Target: tRNA threonylcarbamoyladenosine biosynthesis protein TsaE, from Cyclobacteriaceae.

Target sequence: MKIIQCESLPQIDNVAKEVIGYCEGQRIWVFKGEMGAGKTTLIKAISRHFGIVDLVSSPTFSLVNEYHNSKNEVFYHFDFYRIEDPEEVLEIGIDEYLYSGNLCWLEWAEKIAEYLPLDFALISIRVNEGGSRTISLEKFVKGERNG

Starting nanobody binder, numbered sequentially: QVQLVESGGGLVQPGGSLRLSCAASGFTFSSDRNLTLGWFRQAPGQGLEAVAAINGRGGNTYYADSVKGRFTISRDNSKNTLYLQMNSLRAEDTAVYYCAADKLVLSVSPIAYDYWGQGTLVTVSS

A model of the two together, with the target as the first chain:
Amino acid sequence: MKIIQCESLPQIDNVAKEVIGYCEGQRIWVFKGEMGAGKTTLIKAISRHFGIVDLVSSPTFSLVNEYHNSKNEVFYHFDFYRIEDPEEVLEIGIDEYLYSGNLCWLEWAEKIAEYLPLDFALISIRVNEGGSRTISLEKFVKGERNG
Amino acid sequence: QVQLVESGGGLVQPGGSLRLSCAASGFTFSSDRNLTLGWFRQAPGQGLEAVAAINGRGGNTYYADSVKGRFTISRDNSKNTLYLQMNSLRAEDTAVYYCAADKLVLSVSPIAYDYWGQGTLVTVSS
């Protein structure tokens, strides 16, 4: 487990670098935090480090956005906030995305926990009193915590 | 409304034992396949530390290295209650112990847990 303190928004690019370095080797990155904690803001910062040329925004209504960088690498960004029945993700063929080998960023993955692969990174964001953020990073391999 | 209420803390001598309980209401342990329950502790002047956690579906457990072989986490679904059996207690086990719940994965990060109790004090002293 790694802990990162983010005192203000200008630090977000350095936080994104640390997240990328820690989560290397994991294809599924789960962002957990309350509404407004900064999940999408952090995903935007991460996308800049990957050179994504698309407009990055939360796909709350479409469930998934597909992004590309200048090297034509593909990235998937999910937001499951509006999911009421986890089986809804079967209609979009969720396994086609999660097992594609492409990097997947998931917001609100607890809504579809039974469809989550056993290998993933967990990025948890807490809003502190005063508005700073504390971020924790964990890795899971074969359903077990790995560092 | 989800509630977690810890009990069973107190003063105990080194080498002694205590059993902590965490009574849950507002949800049922057996109704959520992904339910993870954990014990965290905070010693004076320290941050929160994961002590033990248990997944509801397979009995998968986590123990901090500092408590392995001394502490046992368990749950009783019929009573909707989580337990921590603490044996061979040491002075460094002195802390406020918190029960926590989450619906995603067996995490050791306190940030990952959505529901928390108010804590119970354990003091290990001669």
């Amino acid at each position: 487990m790694k802990i990162i303190q983010c005192e203000s928004l200008p630090q977000i690019d350095n936080v994104a670098k640390e997240v990328i370095g820690y989560c290397e080797g994991q294809r599924i990155w789960v962002f957990k935090g309350e509404m407004g904690a900064g999940k999408t803001t952090l995903i935007k910062a991460i996308s800049r480090h990957f050179g994504i040329v698309d407009l990055v925004s939360s796909p709350t209504f479409s469930l998934v956005n597909e992004y590309h960088n200048s090297k034509n690498e593909v990235f998937y960004h999910f937001d499951f906030y509006r999911i009421e029945d986890p089986e809804e993700v079967l209609e979009i063929g969720i396994d086609e995305y999660l097992y594609s080998g492409n990097l997947c960023w998931l917001e609100w993955a607890e809504k579809i926990a039974e469809y989550l692969p056993l290998d993933f990174a967990l990025i948890s964001i807490r809003v502190n009193e005063g508005g700073s953020r504390t971020i924790s990073l964990e890795k899971f391999v074969k359903g077990e915590r790995n560092g | 409304q989800v509630q977690l209420v810890e009990s069973g803390g107190g003063l105990v001598q080194p080498g002694g034992s205590l059993r902590l309980s965490c009574a849950a209401s507002g949800f049922t342990f057996s109704s959520d396949r992904n339910l993870t329950l954990g014990w965290f502790r905070q010693a004076p002047g320290q941050g929160l530390e994961a002590v033990a956690a248990i997944n509801g579906r397979g009995g998968n457990t986590y123990y901090a290295d500092s408590v392995k072989g001394r502490f046992t986490i368990s749950r009783d679904n019929s009573k909707n209650t989580l337990y921590l059996q603490m044996n061979s207690l040491r002075a460094e086990d002195t802390a406020v112990y918190y029960c926590a719940a989450d619906k995603l994965v067996l995490s050791v990060s306190p940030i990952a847990y959505d529901y928390w109790g108010q804590g119970t004090l354990v003091t290990v002293s001669s």

All structures and outcomes here are computed predictions, untested by experiment.

## Step 1: position 102

The change p.Asp102Tyr replaces a binder CDR3 aspartate that forms a salt bridge with target Lys32. Is predicted binding tighter, looser or the same?

Result: Tighter, and this becomes the baseline, the design on which further changes are made. Tyr102 lies against target Lys32, while binder Leu104 trades target Glu110 for Ala113. Packing a ring along the lysine's hydrocarbon stem may be worth more than an exposed charge pair.

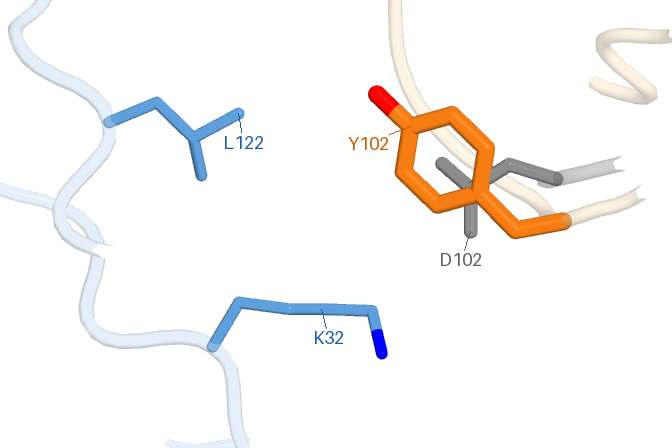
The change p.Asp102Tyr, with the old side chain gray, the new one orange, and target Lys32 and Leu122 blue. Each close-up shows one of several predicted models, with close polar atoms joined by dashes; the text follows the consensus of the predictions, so the two can differ.

## Step 2: position 108

Binder Val108, in CDR3, rests against target Arg145 and hydrogen-bonds through its backbone to target Glu138. Which way does p.Val108Tyr shift predicted affinity?

Result: Sharply downward, so the baseline stands. No reliable binding arrangement emerges, leaving no contacts to inspect. Tyrosine may be too bulky for a site that suits valine.

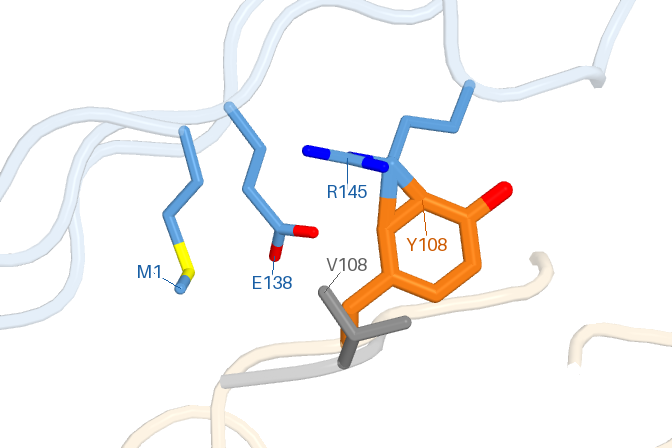
The change p.Val108Tyr, with target Met1, Glu138 and Arg145.

## Step 3: positions 62 and 106

Binder Tyr62, in CDR2, grazes target Arg145, and Leu106, in CDR3, grazes target Phe140 and Arg145. Does p.Tyr62Asn/p.Leu106Val reduce predicted affinity?

Result: Yes, greatly, and both changes are dropped. The binder cannot be placed with confidence. Such light contacts hardly explain the loss, though either smaller side chain might support the loops less well.

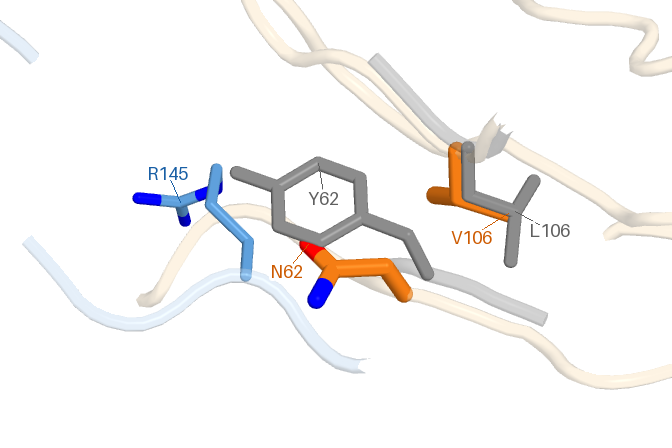
The changes p.Tyr62Asn/p.Leu106Val, with target Arg145.

## Step 4: positions 34 and 104

Binder Asn34, in CDR1, sits against target Ala113, while Leu104, in CDR3, meets target Ala113 and Leu116. Would p.Asn34Ser/p.Leu104Ile be expected to hurt binding?

Result: Yes, predicted binding suffers badly, and the baseline stays. The binder's position becomes uncertain. Serine is shorter than asparagine and isoleucine branches nearer the backbone than leucine, so either could spoil the fit around target Ala113.

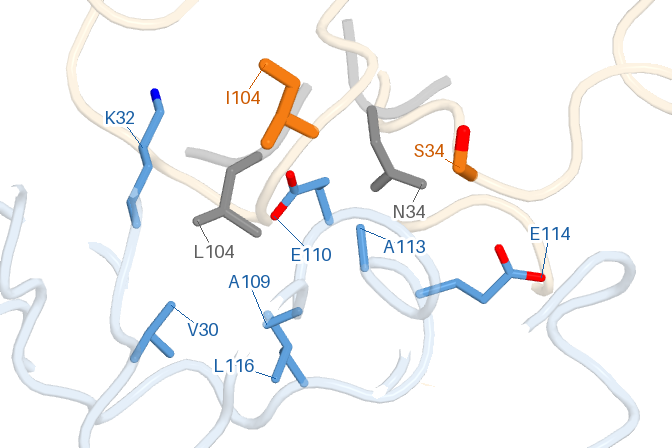
The changes p.Asn34Ser/p.Leu104Ile, with target residues including Glu110, Ala113 and Leu116.

## Step 5: positions 56 and 111

Binder Gly56, in CDR2, has no stable target contact, whereas Ile111, in CDR3, lies on target Ser124, Ile125, Arg126 and Thr134. What is the verdict on p.Gly56Val/p.Ile111Leu: tighter, looser or the same?

Result: Predicted binding is tighter, and both changes join the baseline. Leu111 gives up target Ile125 but adds Ile135 and Ser136, while Val56 makes no lasting contact. Leucine's shape may suit these target strands better, although an indirect benefit from Val56 cannot be excluded.

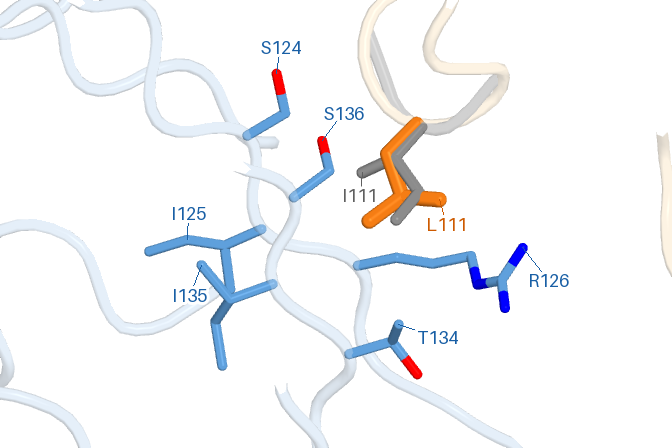
The change p.Ile111Leu, with target Ser124, Ile125, Arg126, Thr134, Ile135 and Ser136.

## Step 6: positions 36 and 106

Binder Thr36, in CDR1, makes no persistent target contact, and binder Leu106 brushes target Phe140 and Arg145. In which direction does p.Thr36Ala/p.Leu106Ile move predicted affinity?

Result: Upward, and both are carried forward. Ala36 also lacks a stable contact, and Ile106 brushes only target Phe140. Elsewhere, binder Tyr102 and Leu104 now pack against target Glu110, with Tyr102 hydrogen-bonding to it, and binder Asp114 is no longer near that like charge. Binder Leu111 loses target Ser136, and a backbone hydrogen bond from binder Ala112 to target Lys32 disappears. The gain may come from CDR3 resettling around Glu110, but neither change can be credited alone.

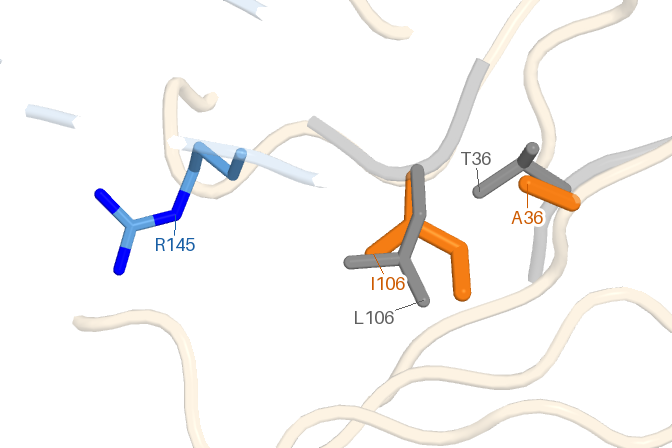
The changes p.Thr36Ala/p.Leu106Ile, with target Arg145.

## Step 7: positions 105 and 106

Binder Val105, in CDR3, nestles against target Phe120 and Phe140, and binder Ile106 skims the latter. Does p.Val105Glu/p.Ile106Leu lower predicted affinity?

Result: Yes, steeply, with no dependable model of the complex, so the baseline holds. Leu106 is tolerated in earlier baselines, which makes Glu105 the likelier cause: burying a charge against phenylalanine rings is costly.

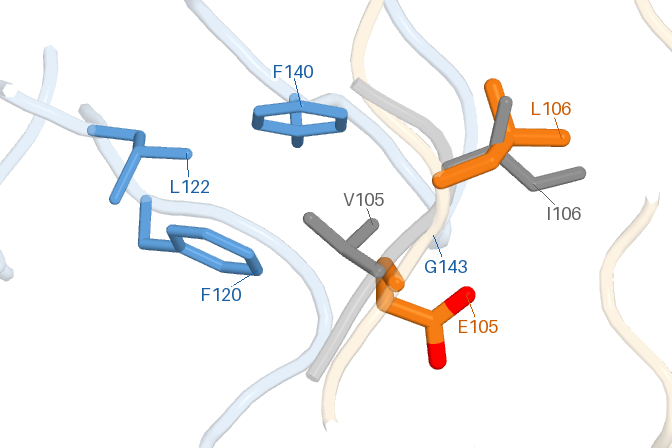
The p.Val105Glu/p.Ile106Leu variant laid onto the baseline's pose, with target Phe120, Leu122, Phe140 and Gly143.

## Step 8: positions 108 and 109

Binder Val108 now touches target Met1 as well as Arg145 and keeps its backbone bond to Glu138. Its CDR3 neighbor Ser109 hydrogen-bonds to target Ser136. Is p.Val108Ile/p.Ser109Asp expected to harm binding?

Result: Yes, predicted binding suffers greatly, and neither change is kept. No trustworthy placement is found. Aspartate could be repelled by target Glu138, or isoleucine could crowd its site, and this step cannot separate the two.

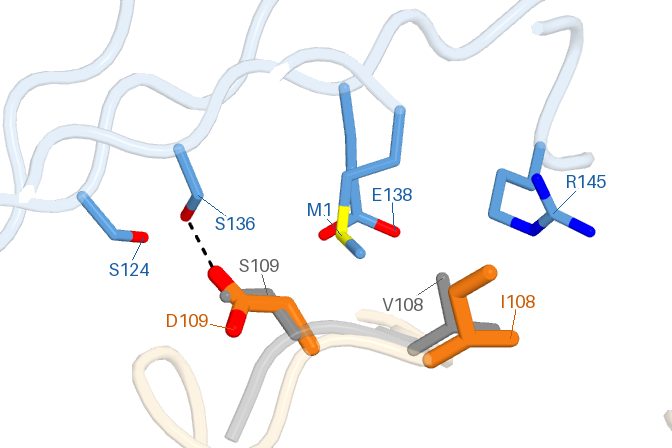
The changes p.Val108Ile/p.Ser109Asp, with target Met1, Ser124, Ser136, Glu138 and Arg145.

## Step 9: positions 34 and 105

Binder Asn34 contacts target Ala113, and binder Val105 contacts target Phe120 and Phe140. Does p.Asn34Gly/p.Val105Thr leave modelled binding tighter, looser or the same?

Result: Looser, so the baseline remains. Gly34 has no stable contact, while Thr105 still meets both rings. The cost may lie in the lost packing, in a hydroxyl placed on a hydrophobic patch, or in both.

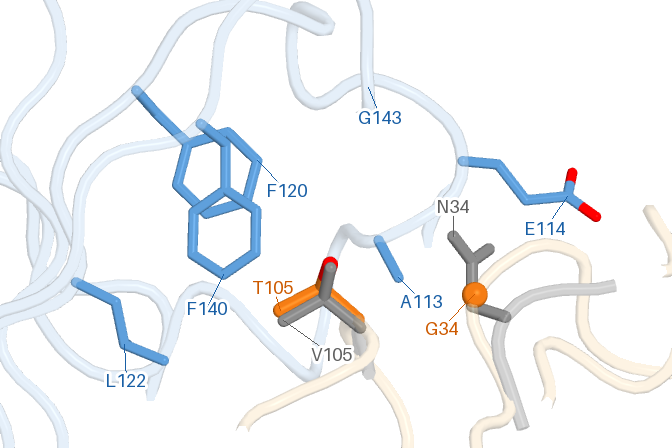
The changes p.Asn34Gly/p.Val105Thr, with target residues including Ala113, Phe120 and Phe140.

## Step 10: positions 103 and 108

Binder Lys103, in CDR3, lightly touches target Glu110 and Ala113, and binder Val108 engages target Met1, Glu138 and Arg145. Where does p.Lys103Trp/p.Val108Met send predicted affinity?

Result: Far downward, and the pair is discarded. Trp103 keeps the same faint contacts. Met108 retains the backbone bond to target Glu138 and the packing against Arg145, but loses Met1. A flexible chain may replace valine poorly, though the contacts do not fully explain so large a drop.

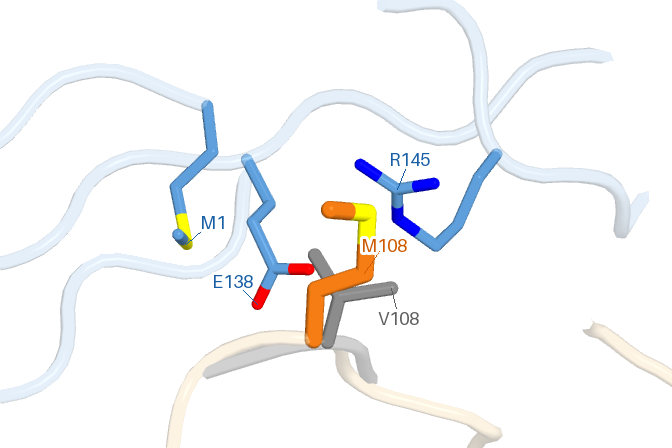
The change p.Val108Met, with target Met1, Glu138 and Arg145.

## Step 11: position 102

Binder Tyr102 lies against target Lys32 and Glu110 and hydrogen-bonds to the glutamate. Does p.Tyr102Arg reduce computed affinity?

Result: Yes, by a wide margin, so tyrosine stays. The bound arrangement is unresolved. Arginine could in principle pair with target Glu110, but it removes the ring and brings positive charge toward target Lys32, which probably outweighs that attraction.

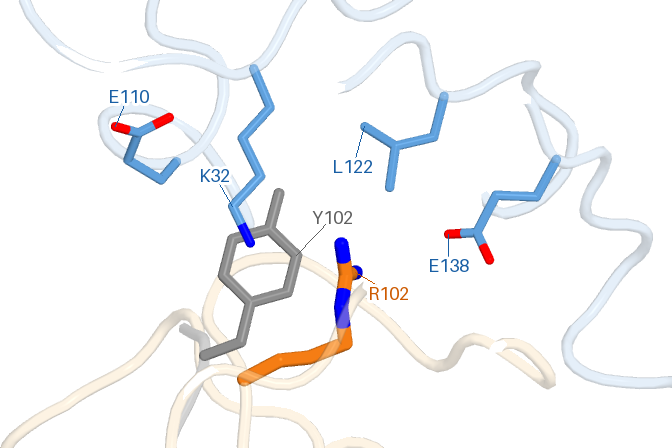
The change p.Tyr102Arg, with target Lys32, Glu110, Leu122 and Glu138.

## Step 12: positions 102 and 104

Binder Tyr102 spans target Lys32 and Glu110, while binder Leu104 covers target Glu110, Ala113 and Leu116. Would p.Tyr102Asn/p.Leu104Ile hurt modelled binding?

Result: Yes, it suffers, and the baseline is unchanged. Asn102 holds no steady contact. Ile104 keeps target Glu110 but exchanges Ala113 and Leu116 for Phe120. Both the missing ring and the reduced contact with the target helix could contribute.

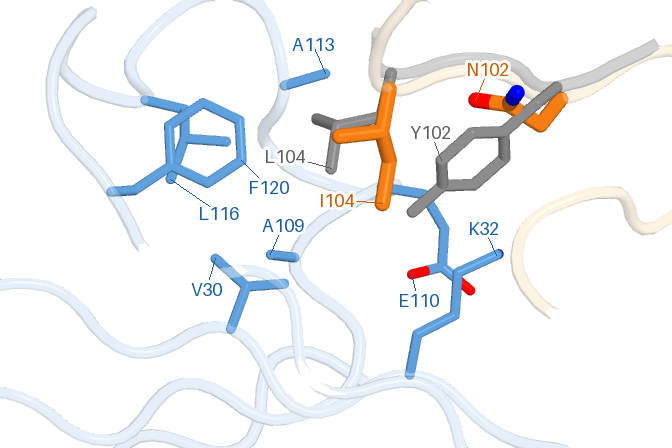
The changes p.Tyr102Asn/p.Leu104Ile, with target residues including Lys32, Glu110, Ala113, Leu116 and Phe120.

## Step 13: positions 102 and 112

Binder Ala112, in CDR3, just reaches target Lys32, Leu122 and Ser124, and binder Tyr102 engages target Lys32 and Glu110. With p.Tyr102Glu/p.Ala112Gln, is predicted binding tighter, looser or the same?

Result: Much looser, without a credible placement, and neither change survives. Glu102 might pair with target Lys32, but it sacrifices the ring and risks repulsion from target Glu110. Gln112 may also need more room than is available.

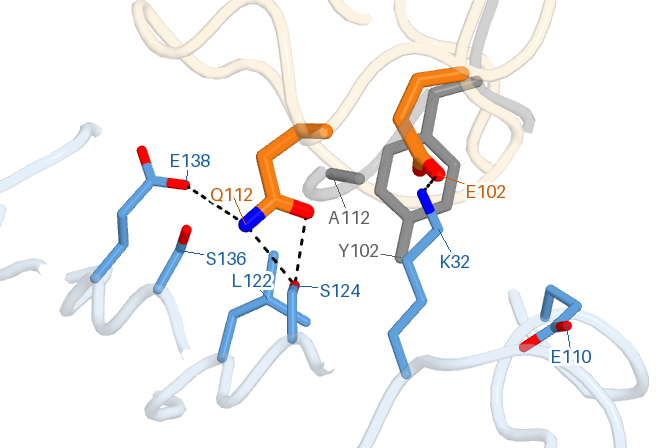
The changes p.Tyr102Glu/p.Ala112Gln, with target residues including Lys32, Glu110, Leu122 and Ser124.

## Step 14: positions 106 and 114

Binder Ile106 grazes target Phe140, and Asp114, also in CDR3, forms a salt bridge with target Lys32. Which way does predicted affinity go with p.Ile106Asn/p.Asp114Gln?

Result: Strongly downward, so the baseline stands. The modelled complex is too uncertain to read. Neutral glutamine cannot form the salt bridge, and asparagine makes a hydrophobic loop position polar. Either could be responsible.

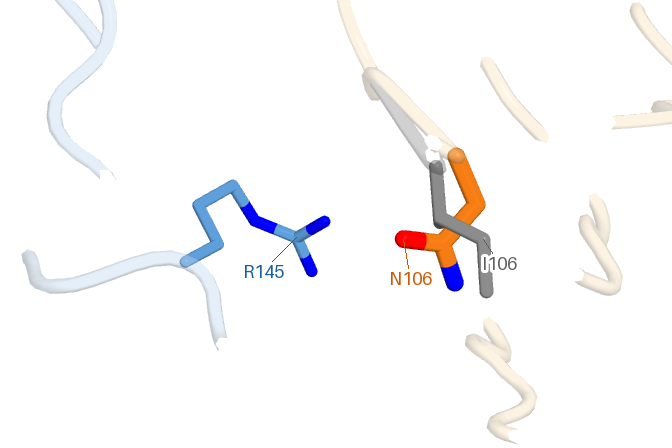
The change p.Ile106Asn, with target Arg145.

## Step 15: position 106

The change p.Ile106Glu alters only the binder residue that skims target Phe140. Does it decrease predicted affinity?

Result: Yes, severely, and isoleucine is retained. Glu106 faintly touches target Phe140 and Arg145. Farther away, target Glu110 loses its hydrogen bond with binder Tyr102 and its packing with binder Leu104, and binder Leu111 leaves target Ile135. This suggests that position 106 helps shape CDR3 despite making little contact itself.

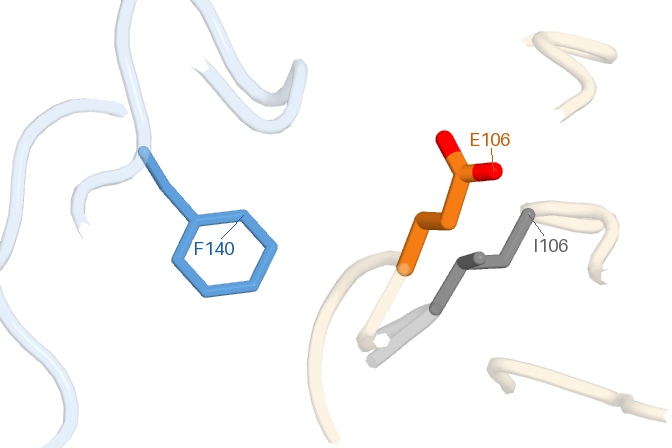
The change p.Ile106Glu, with target Phe140.

## Step 16: positions 33 and 108

Binder Arg33, in CDR1, brushes target Glu114, and binder Val108 meets target Met1, Glu138 and Arg145. Should p.Arg33Lys/p.Val108Tyr be expected to impair binding?

Result: Yes, predicted binding suffers heavily, and the pair is rejected. Lys33 makes no lasting contact. Tyr108 keeps the backbone bond to target Glu138 and rests on Arg145, but loses Met1. Since p.Val108Tyr alone fares badly in step 2, it is the likelier cause.

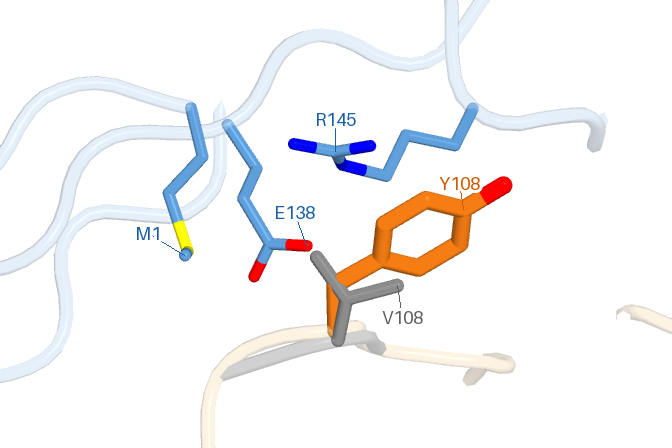
The change p.Val108Tyr, with target Met1, Glu138 and Arg145.

## Step 17: positions 108 and 109

Binder Val108 sits against target Met1 and Arg145 with its backbone bonded to Glu138, while binder Ser109 bonds to target Ser136. What is the call on p.Val108Thr/p.Ser109Ala: tighter, looser or the same?

Result: Predicted binding is far looser, and the baseline holds. Thr108 loses target Met1 but keeps its other contacts and adds hydrogen bonds to Glu138 and Arg145. Ala109 touches target Glu138 instead of bonding to Ser136, which binder Leu111 now contacts. New hydrogen bonds must compete with water, so they may not repay the lost packing and serine bond.

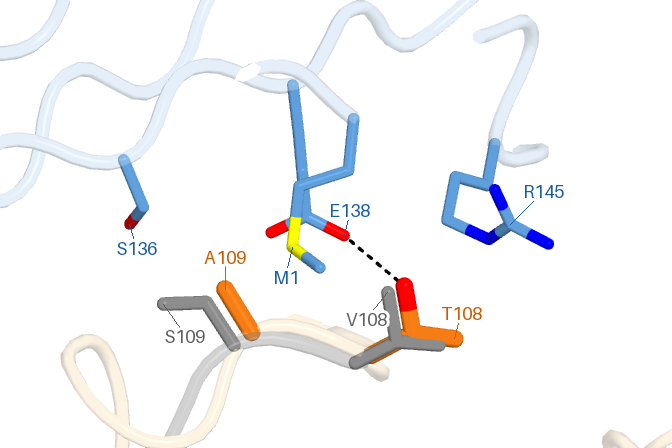
The changes p.Val108Thr/p.Ser109Ala, with target Met1, Ser136, Glu138 and Arg145.

## Step 18: position 109

The change p.Ser109Gly removes the binder side chain that hydrogen-bonds to target Ser136. In which direction does predicted affinity shift?

Result: Steeply downward, and serine stays. The binder has no reliable placement. This single change shows that the predictions depend on Ser109, perhaps for its hydrogen bond, perhaps because glycine makes the loop too flexible.

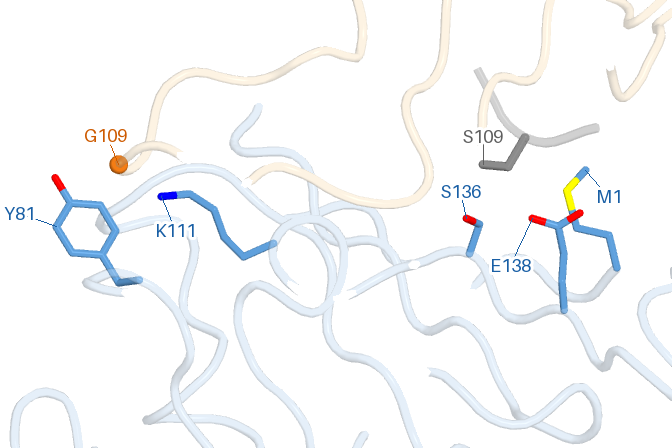
The p.Ser109Gly variant laid onto the baseline's pose, with target residues including Met1, Ser136 and Glu138.

## What the predictions favor

The best design is the baseline from step 6, carrying p.Thr36Ala/p.Gly56Val/p.Asp102Tyr/p.Leu106Ile/p.Ile111Leu. It is predicted to bind far better than the starting nanobody, and its interface is modelled with confidence.

Final sequence: QVQLVESGGGLVQPGGSLRLSCAASGFTFSSDRNLALGWFRQAPGQGLEAVAAINVRGGNTYYADSVKGRFTISRDNSKNTLYLQMNSLRAEDTAVYYCAAYKLVISVSPLAYDYWGQGTLVTVSS

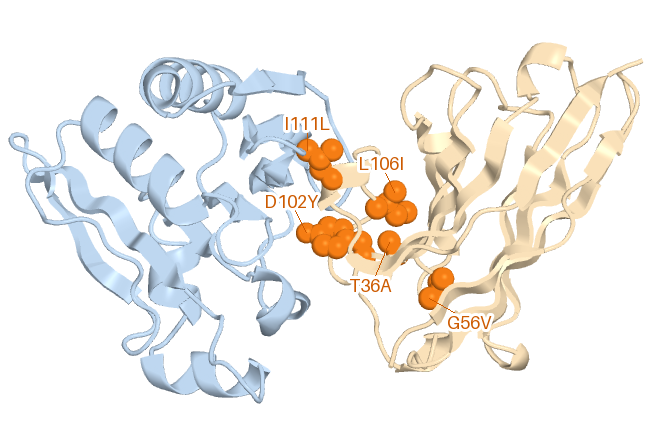
The whole final complex, with the target pale blue, the binder pale orange and side chains that differ from the start as orange spheres.

The binder's CDR3 carries nearly all of the interface, joined by CDR1 Asn34 on target Ala113. The predictions favor tyrosine at binder position 102, where it packs against target Lys32 and hydrogen-bonds to Glu110. They also favor modest aliphatic side chains along the loop: Leu104 on target Glu110, Ala113 and Leu116; Val105 on target Phe120 and Phe140; Val108 on target Met1 and Arg145; and Leu111 across the target strands bearing Ser124 and Thr134. Isoleucine or leucine suits binder position 106, probably by supporting the loop.

Polar contacts complete the fit. Binder Ser107 and the Val108 backbone bond to target Glu138, binder Ser109 bonds to target Ser136, and binder Asp114 pairs with target Lys32.

Single changes to the binder argue most directly against arginine at 102, glutamate at 106, tyrosine at 108 and glycine at 109. With less certainty, paired changes suggest avoiding isoleucine at 104, polar or charged residues at 105, loss of the charge at 114, and even conservative replacements for Val108 and Ser109.